Biochemist: The target is an Actinomycetes protein of the GTP pyrophosphokinase family: MSSDDDATIQPAGLDPQQIREQFVQMRRLLMVYEHALQTVLLKVDLLRDEFRLERDYNPIEHVSSRVKSPQSITDKARRKGVAVTTESLRANILDIAGLRLICSFQNDIFQVRERLLTHGDLRLREERDYISNPKPNGYQSLHLLVEVPVYLAGGRQWVPVEIQLRTVAMDFWASLEHKIHYKYRGEVPPDLTSSLKLAADMASTMDRTMERLYEEVRSLQPPSEPTEADPMLPLFRALESASMLEQFTRRDDDE

The starting nanobody, numbered sequentially, is: QVQLVESGGGLVQAGGSLRLSCAASGRTDSIYSMGWFRQAPGKERESVAAIYWISGSTHYADSVKGRFTISRDNSKNTVYLQMNSLKPEDTAVYYCAARVETDGWVRREYDYWGQGTQVTVSS

Modelled complex:
């Protein structure tokens, strides 16, 4: 069967103008999703800025985002048996917009989750904790399905955005699994499936080990004082540290 | 790999206009969005405007809203920044930047940058 069947098969009642109108509606839909995604990205940018002031490392290492292509959206709608209309797509295809946050440690994932949801401007619709309950193949991630308010001339719309939170190791594993799954068209050999599960267990062990080590190192330093709310205290301590470092650096250079 | 080449910079009197162009070449089918940034001497680089490839949505810094317009060519390989009502504080090197899609995902940081074009607005 050639591509002619796809080209000649049209839904009843659709003409070229109706197809153009559907294309325009898809572009409008995607514009709204891009706006919703940018709203969340701005919150993440501000949170990363706050972490830079609060900590000696940023818990959020990398940020990536996605908006599904019109073809991918249409293909998924057809497989699910749902109408290709703005209202039906928004109601039934919940992964049109996605955000991926790569965090340093597993505990950072849950801290970022709490900070993102604290002010109530994002509505949490669903949470799937694959860190505590990995998928059978070993997949680990925290998934938050949030609804983002977008203010349009016709009123406020709640737009779904899927947020995935992972460690670097979880993300590396997911990238490898995706490449293997794509190569085998979804029919991954059992011995590779077993090897992927073992790799996931090793990644989990690495994450726990590295986090435990970092916590041990941190416990050898004074914790941040409750007076860290005093804006002058951190500056004073930074100046003391810079003075000490400068003295050490001069001794090495001259001597 | 994407290459970006800016053009259209120059010297202009306050209140005047300039149009910057950014020609993209290479693997341009992967472009997700393009933007303009600027950096004045002694200052940090700041975002000016951005345009998203699929939707055509645009975003602007508050300091340029109403004066600057980002657009793209129907050929999809050239982005423009129309700068009207220019002020001396708009003086900077203007950079074009692109974000590309990898495996369906786009990093927050811009992946490719042009060499920049100088814009100077005289009093």

Structural biologist: Every structure and outcome here comes from prediction rather than measurement.

Biochemist: What does G104Y do in the binder's CDR3? The glycine only grazes target S65 and R66.

Structural biologist: The design ranks worse. No reliable pose emerges, perhaps because the loop needs a small or flexible residue here.

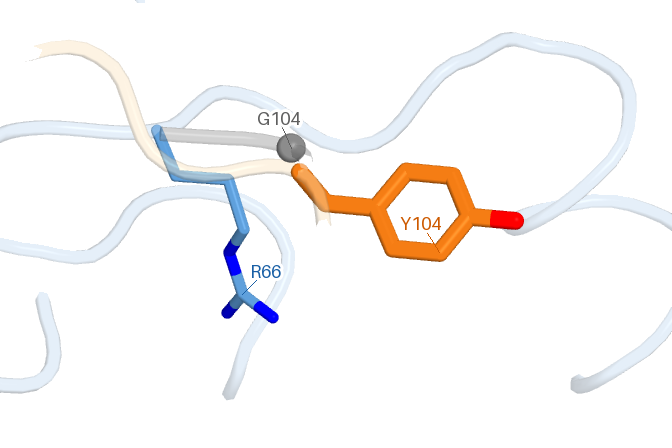
G104Y near target R66, with the old residue gray, the new one orange and the target blue. Dashes in these pictures mark polar contacts in a single prediction; the text counts only contacts that most of the models share.

Biochemist: And W105Y/R108Y? In CDR3, W105 lies against target S64, S65, R66, G98, L99, R100 and Q164. R108 touches target L41, forms a salt bridge with D45, and meets V63 through packing and a backbone hydrogen bond.

Structural biologist: Predicted affinity decreases. The binder's placement becomes uncertain, and either substitution could be responsible.

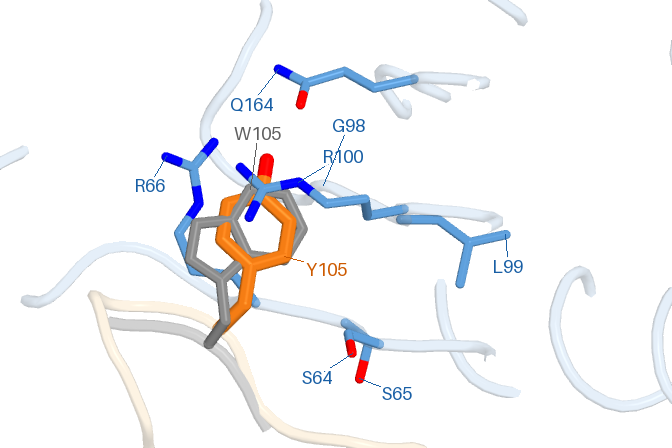
W105Y with target S64, S65, R66, G98, L99, R100 and Q164.

Biochemist: What about W105L alone, on that same patch?

Structural biologist: The modelled interaction gets weaker, again without a dependable pose. Leucine probably cannot cover the surface that tryptophan's broad ring does.

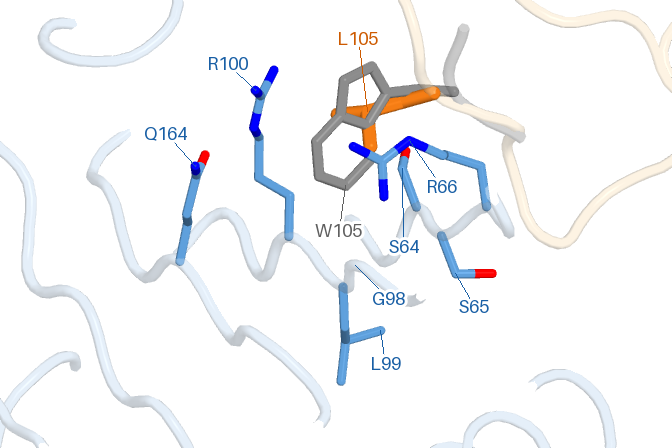
W105L with target S64, S65, R66, G98, L99, R100 and Q164.

Biochemist: R108L replaces the arginine contacting target L41, D45 and V63.

Structural biologist: That is computed to be unfavorable. The complex is poorly defined, possibly because a purely hydrophobic side chain suits this partly polar site badly.

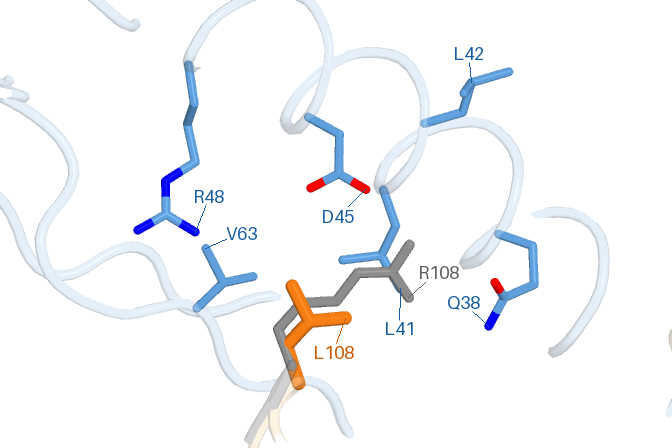
R108L among target Q38, L41, L42, D45, R48 and V63.

Biochemist: S55F/R108Q changes that arginine along with a CDR2 serine, which touches target M31 and hydrogen-bonds to E34.

Structural biologist: It ranks about level, so the parent sequence stays. Q108 loses the salt bridge but keeps the target L41 and V63 contacts and hydrogen-bonds to S65. F55 rests on target R27 and L30, while binder Y52 loses its E34 contact and Q38 hydrogen bond. A neutral polar residue may suffice at 108, though F55 could be masking a cost.

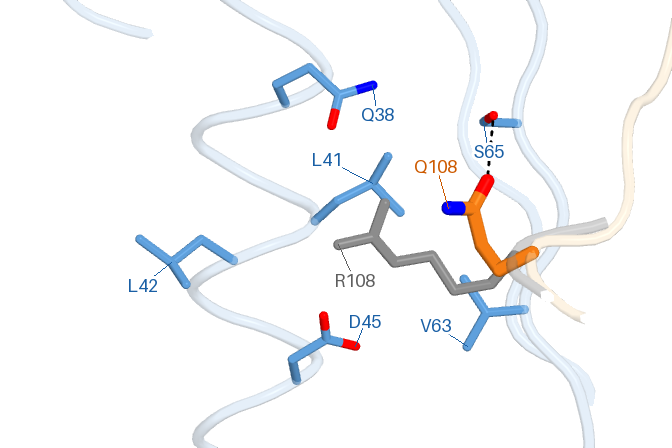
R108Q among target Q38, L41, L42, D45, V63 and S65.

Biochemist: How does G104P fare, at the glycine skimming target S65 and R66?

Structural biologist: It ranks worse, with no convincing pose. Proline restricts the backbone, so this too suggests the loop relies on glycine's compactness or freedom.

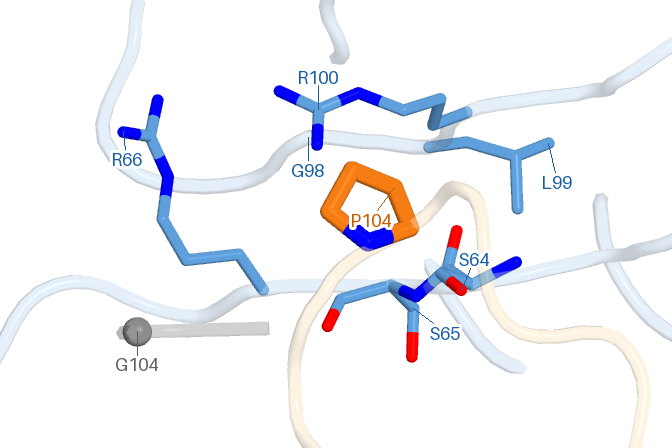
G104P laid onto the earlier pose, with target S64, S65, R66, G98, L99 and R100.

Biochemist: In CDR2, I54 sits against target P70. What happens with I54Y?

Structural biologist: Predicted affinity increases, and this becomes the parent sequence. Tyrosine contacts both S69 and P70, so its flat ring likely covers more of that target loop.

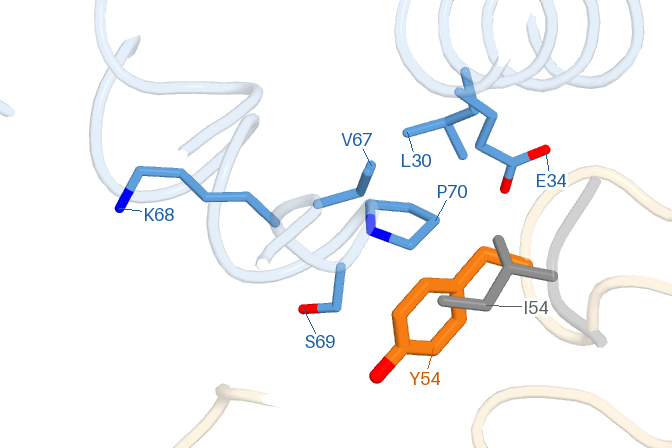
I54Y with target L30, E34, V67, K68, S69 and P70.

Biochemist: Then Y54D, exchanging the ring on target S69 and P70 for an acid?

Structural biologist: The modelled interaction weakens. D54 makes no lasting contact, and the binder shifts. Its R107 reaches target H62 and its E109 pairs with R48, but its Y52 leaves target E34 and Q38, and its S55 loses a backbone hydrogen bond to R27. Aspartate probably lacks the nonpolar surface that isoleucine and tyrosine offer.

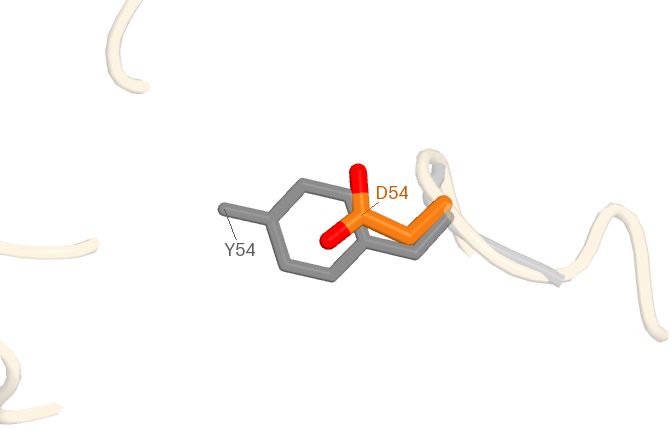
Y54D, with the old binder laid onto the new pose and no target residue close enough to draw.

Biochemist: And S55E? In this parent sequence, S55 touches target L30 and hydrogen-bonds to R27 and E34.

Structural biologist: This design ranks worse. E55 finds no stable partner, and the pose moves, gaining the same target H62 and R48 contacts while binder Y52 and Y54 lose contacts. Repulsion from target E34 is a plausible cause.

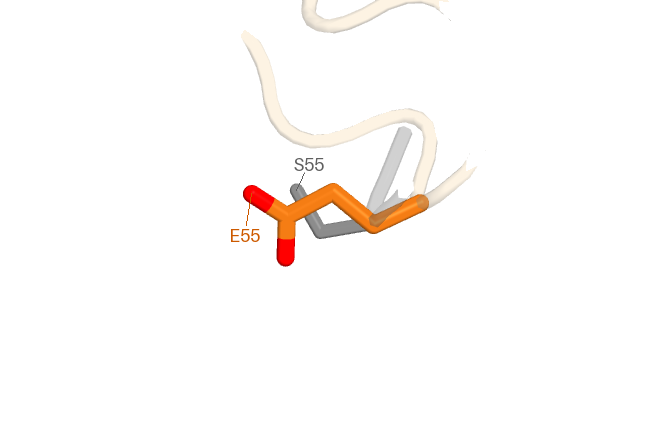
S55E, with the old binder laid onto the new pose and no target residue near enough to show.

Biochemist: What about Y52F/V106S? In CDR2, Y52 touches target E34 and hydrogen-bonds to Q38. In CDR3, V106 bonds backbone to backbone with target S65.

Structural biologist: Predicted affinity decreases sharply, and no trustworthy pose remains. Phenylalanine lacks the hydroxyl, and serine may support the extended backbone less well than valine, but their effects cannot be separated.

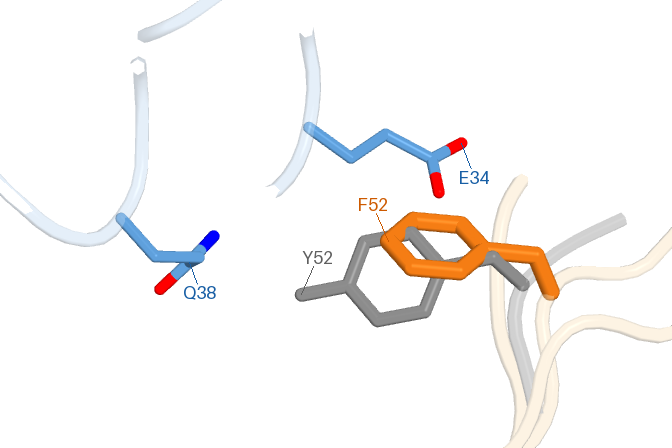
Y52F laid onto the earlier pose, with target E34 and Q38.

Biochemist: Y52K puts a positive charge in place of that tyrosine on target E34 and Q38.

Structural biologist: It is computed to be unfavorable. K52 still touches target E34, and binder S57 gains a hydrogen bond there, but the Q38 bond disappears. The charge apparently cannot replace tyrosine's ring and hydroxyl.

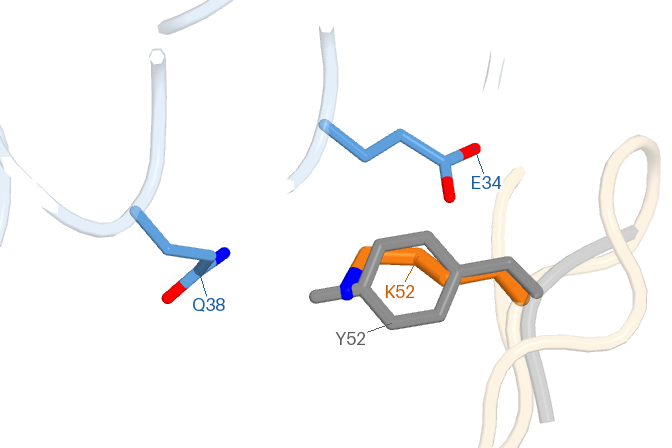
Y52K beside target E34 and Q38.

Biochemist: S57 in CDR2 just brushes target M31 and E34. What does S57Y do?

Structural biologist: The modelled interaction gets stronger, and the substitution is kept. Y57 lies along the target helix on M31, E34 and H35, hydrogen-bonding to H35. Binder Y32 gains a hydrogen bond to target E34, while binder S55 loses its bonds to R27 and E34. The ring likely fills space that serine leaves empty.

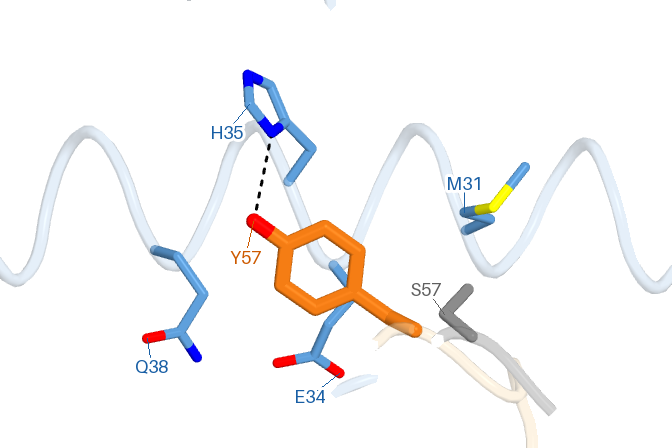
S57Y with target M31, E34, H35 and Q38.

Biochemist: And H59Q, at a CDR2 histidine with no consistent target contact?

Structural biologist: It ranks better and becomes the parent sequence. Q59 settles against target Q38, which its flexible side chain may reach more easily.

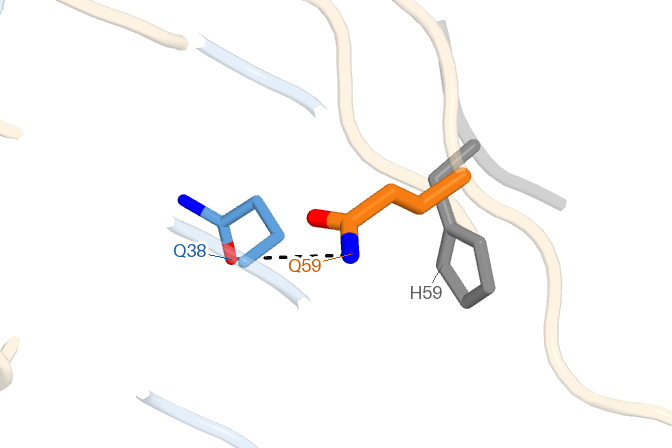
H59Q beside target Q38.

Biochemist: Q59S/R99Q changes that glutamine on target Q38 and a CDR3 arginine that hardly reaches target S65.

Structural biologist: The design ranks far worse, and its pose is unresolved. Serine may be too short to reach Q38, or binder R99 may support its own loop. The pair leaves that open.

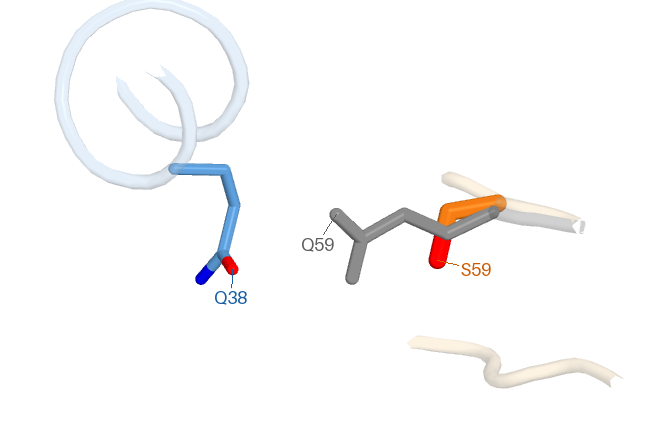
Q59S laid onto the earlier pose, with target Q38.

Biochemist: What about Y32V in CDR1? Y32 touches target E34 and hydrogen-bonds to it.

Structural biologist: Predicted affinity is essentially unchanged, and the parent sequence stays. V32 makes no regular target contact, so the tyrosine's bond seems dispensable.

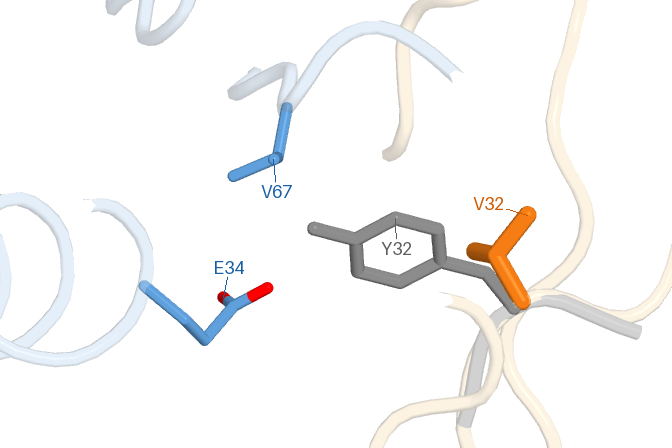
Y32V with target E34 and V67.

Biochemist: And Y32R/S55G, replacing that tyrosine on target E34 and the serine now resting on target L30 and M31?

Structural biologist: The pair is computed to be favorable and is kept. R32 has no persistent target contact, and G55 only skims target R27, L30 and M31. Elsewhere, binder Y54 gains target L30 and K68, and binder R108 hydrogen-bonds to target Q38. Glycine may let CDR2 settle closer, but neither substitution can be credited alone.

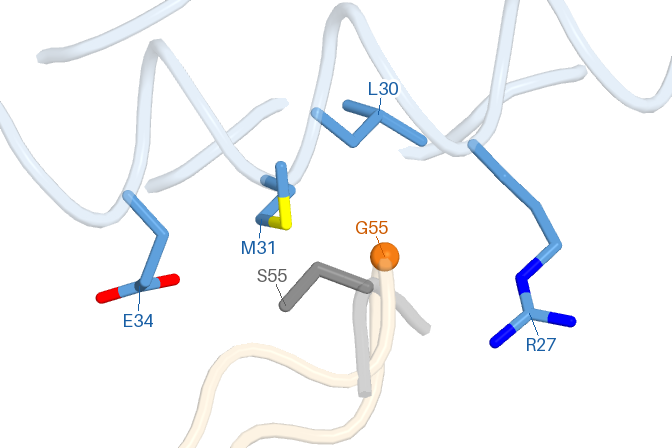
S55G with target R27, L30, M31 and E34.

Biochemist: Which design ranks best overall?

Structural biologist: That one, carrying Y32R/I54Y/S55G/S57Y/H59Q. It ranks far better than the start, with a confidently predicted interface: QVQLVESGGGLVQAGGSLRLSCAASGRTDSIRSMGWFRQAPGKERESVAAIYWYGGYTQYADSVKGRFTISRDNSKNTVYLQMNSLKPEDTAVYYCAARVETDGWVRREYDYWGQGTQVTVSS

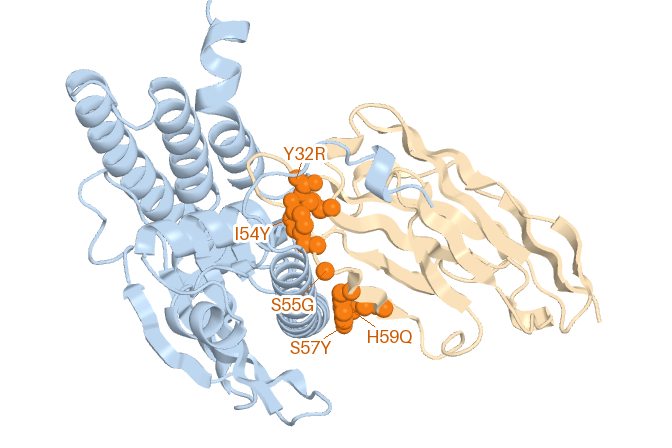
The final complex, with the target pale blue, the binder pale orange and side chains that differ from the start as orange spheres.

Biochemist: So what does this target want from a binder?

Structural biologist: The predictions favor keeping the CDR3 core. Binder W105 spreads a large aromatic ring across the target's strands, beside a glycine at 104, while V106 and R108 make backbone bonds to target S65 and V63. Position 108 seems to need a long polar side chain. Arginine there pairs with target D45, and binder E109 pairs with target R48.

In CDR2, they favor three tyrosines: Y52 on target E34 and Q38, Y54 on L30 and the K68 to P70 loop, and Y57 along the helix from M31 to Q38. Glutamine at binder 59 adds contact with target Q38. Binder position 32 appears tolerant, and glycine at 55 is favored in combination with R32.

They disfavor aspartate at binder 54, glutamate at 55, lysine at 52, tyrosine or proline at 104, and leucine at 105 or 108.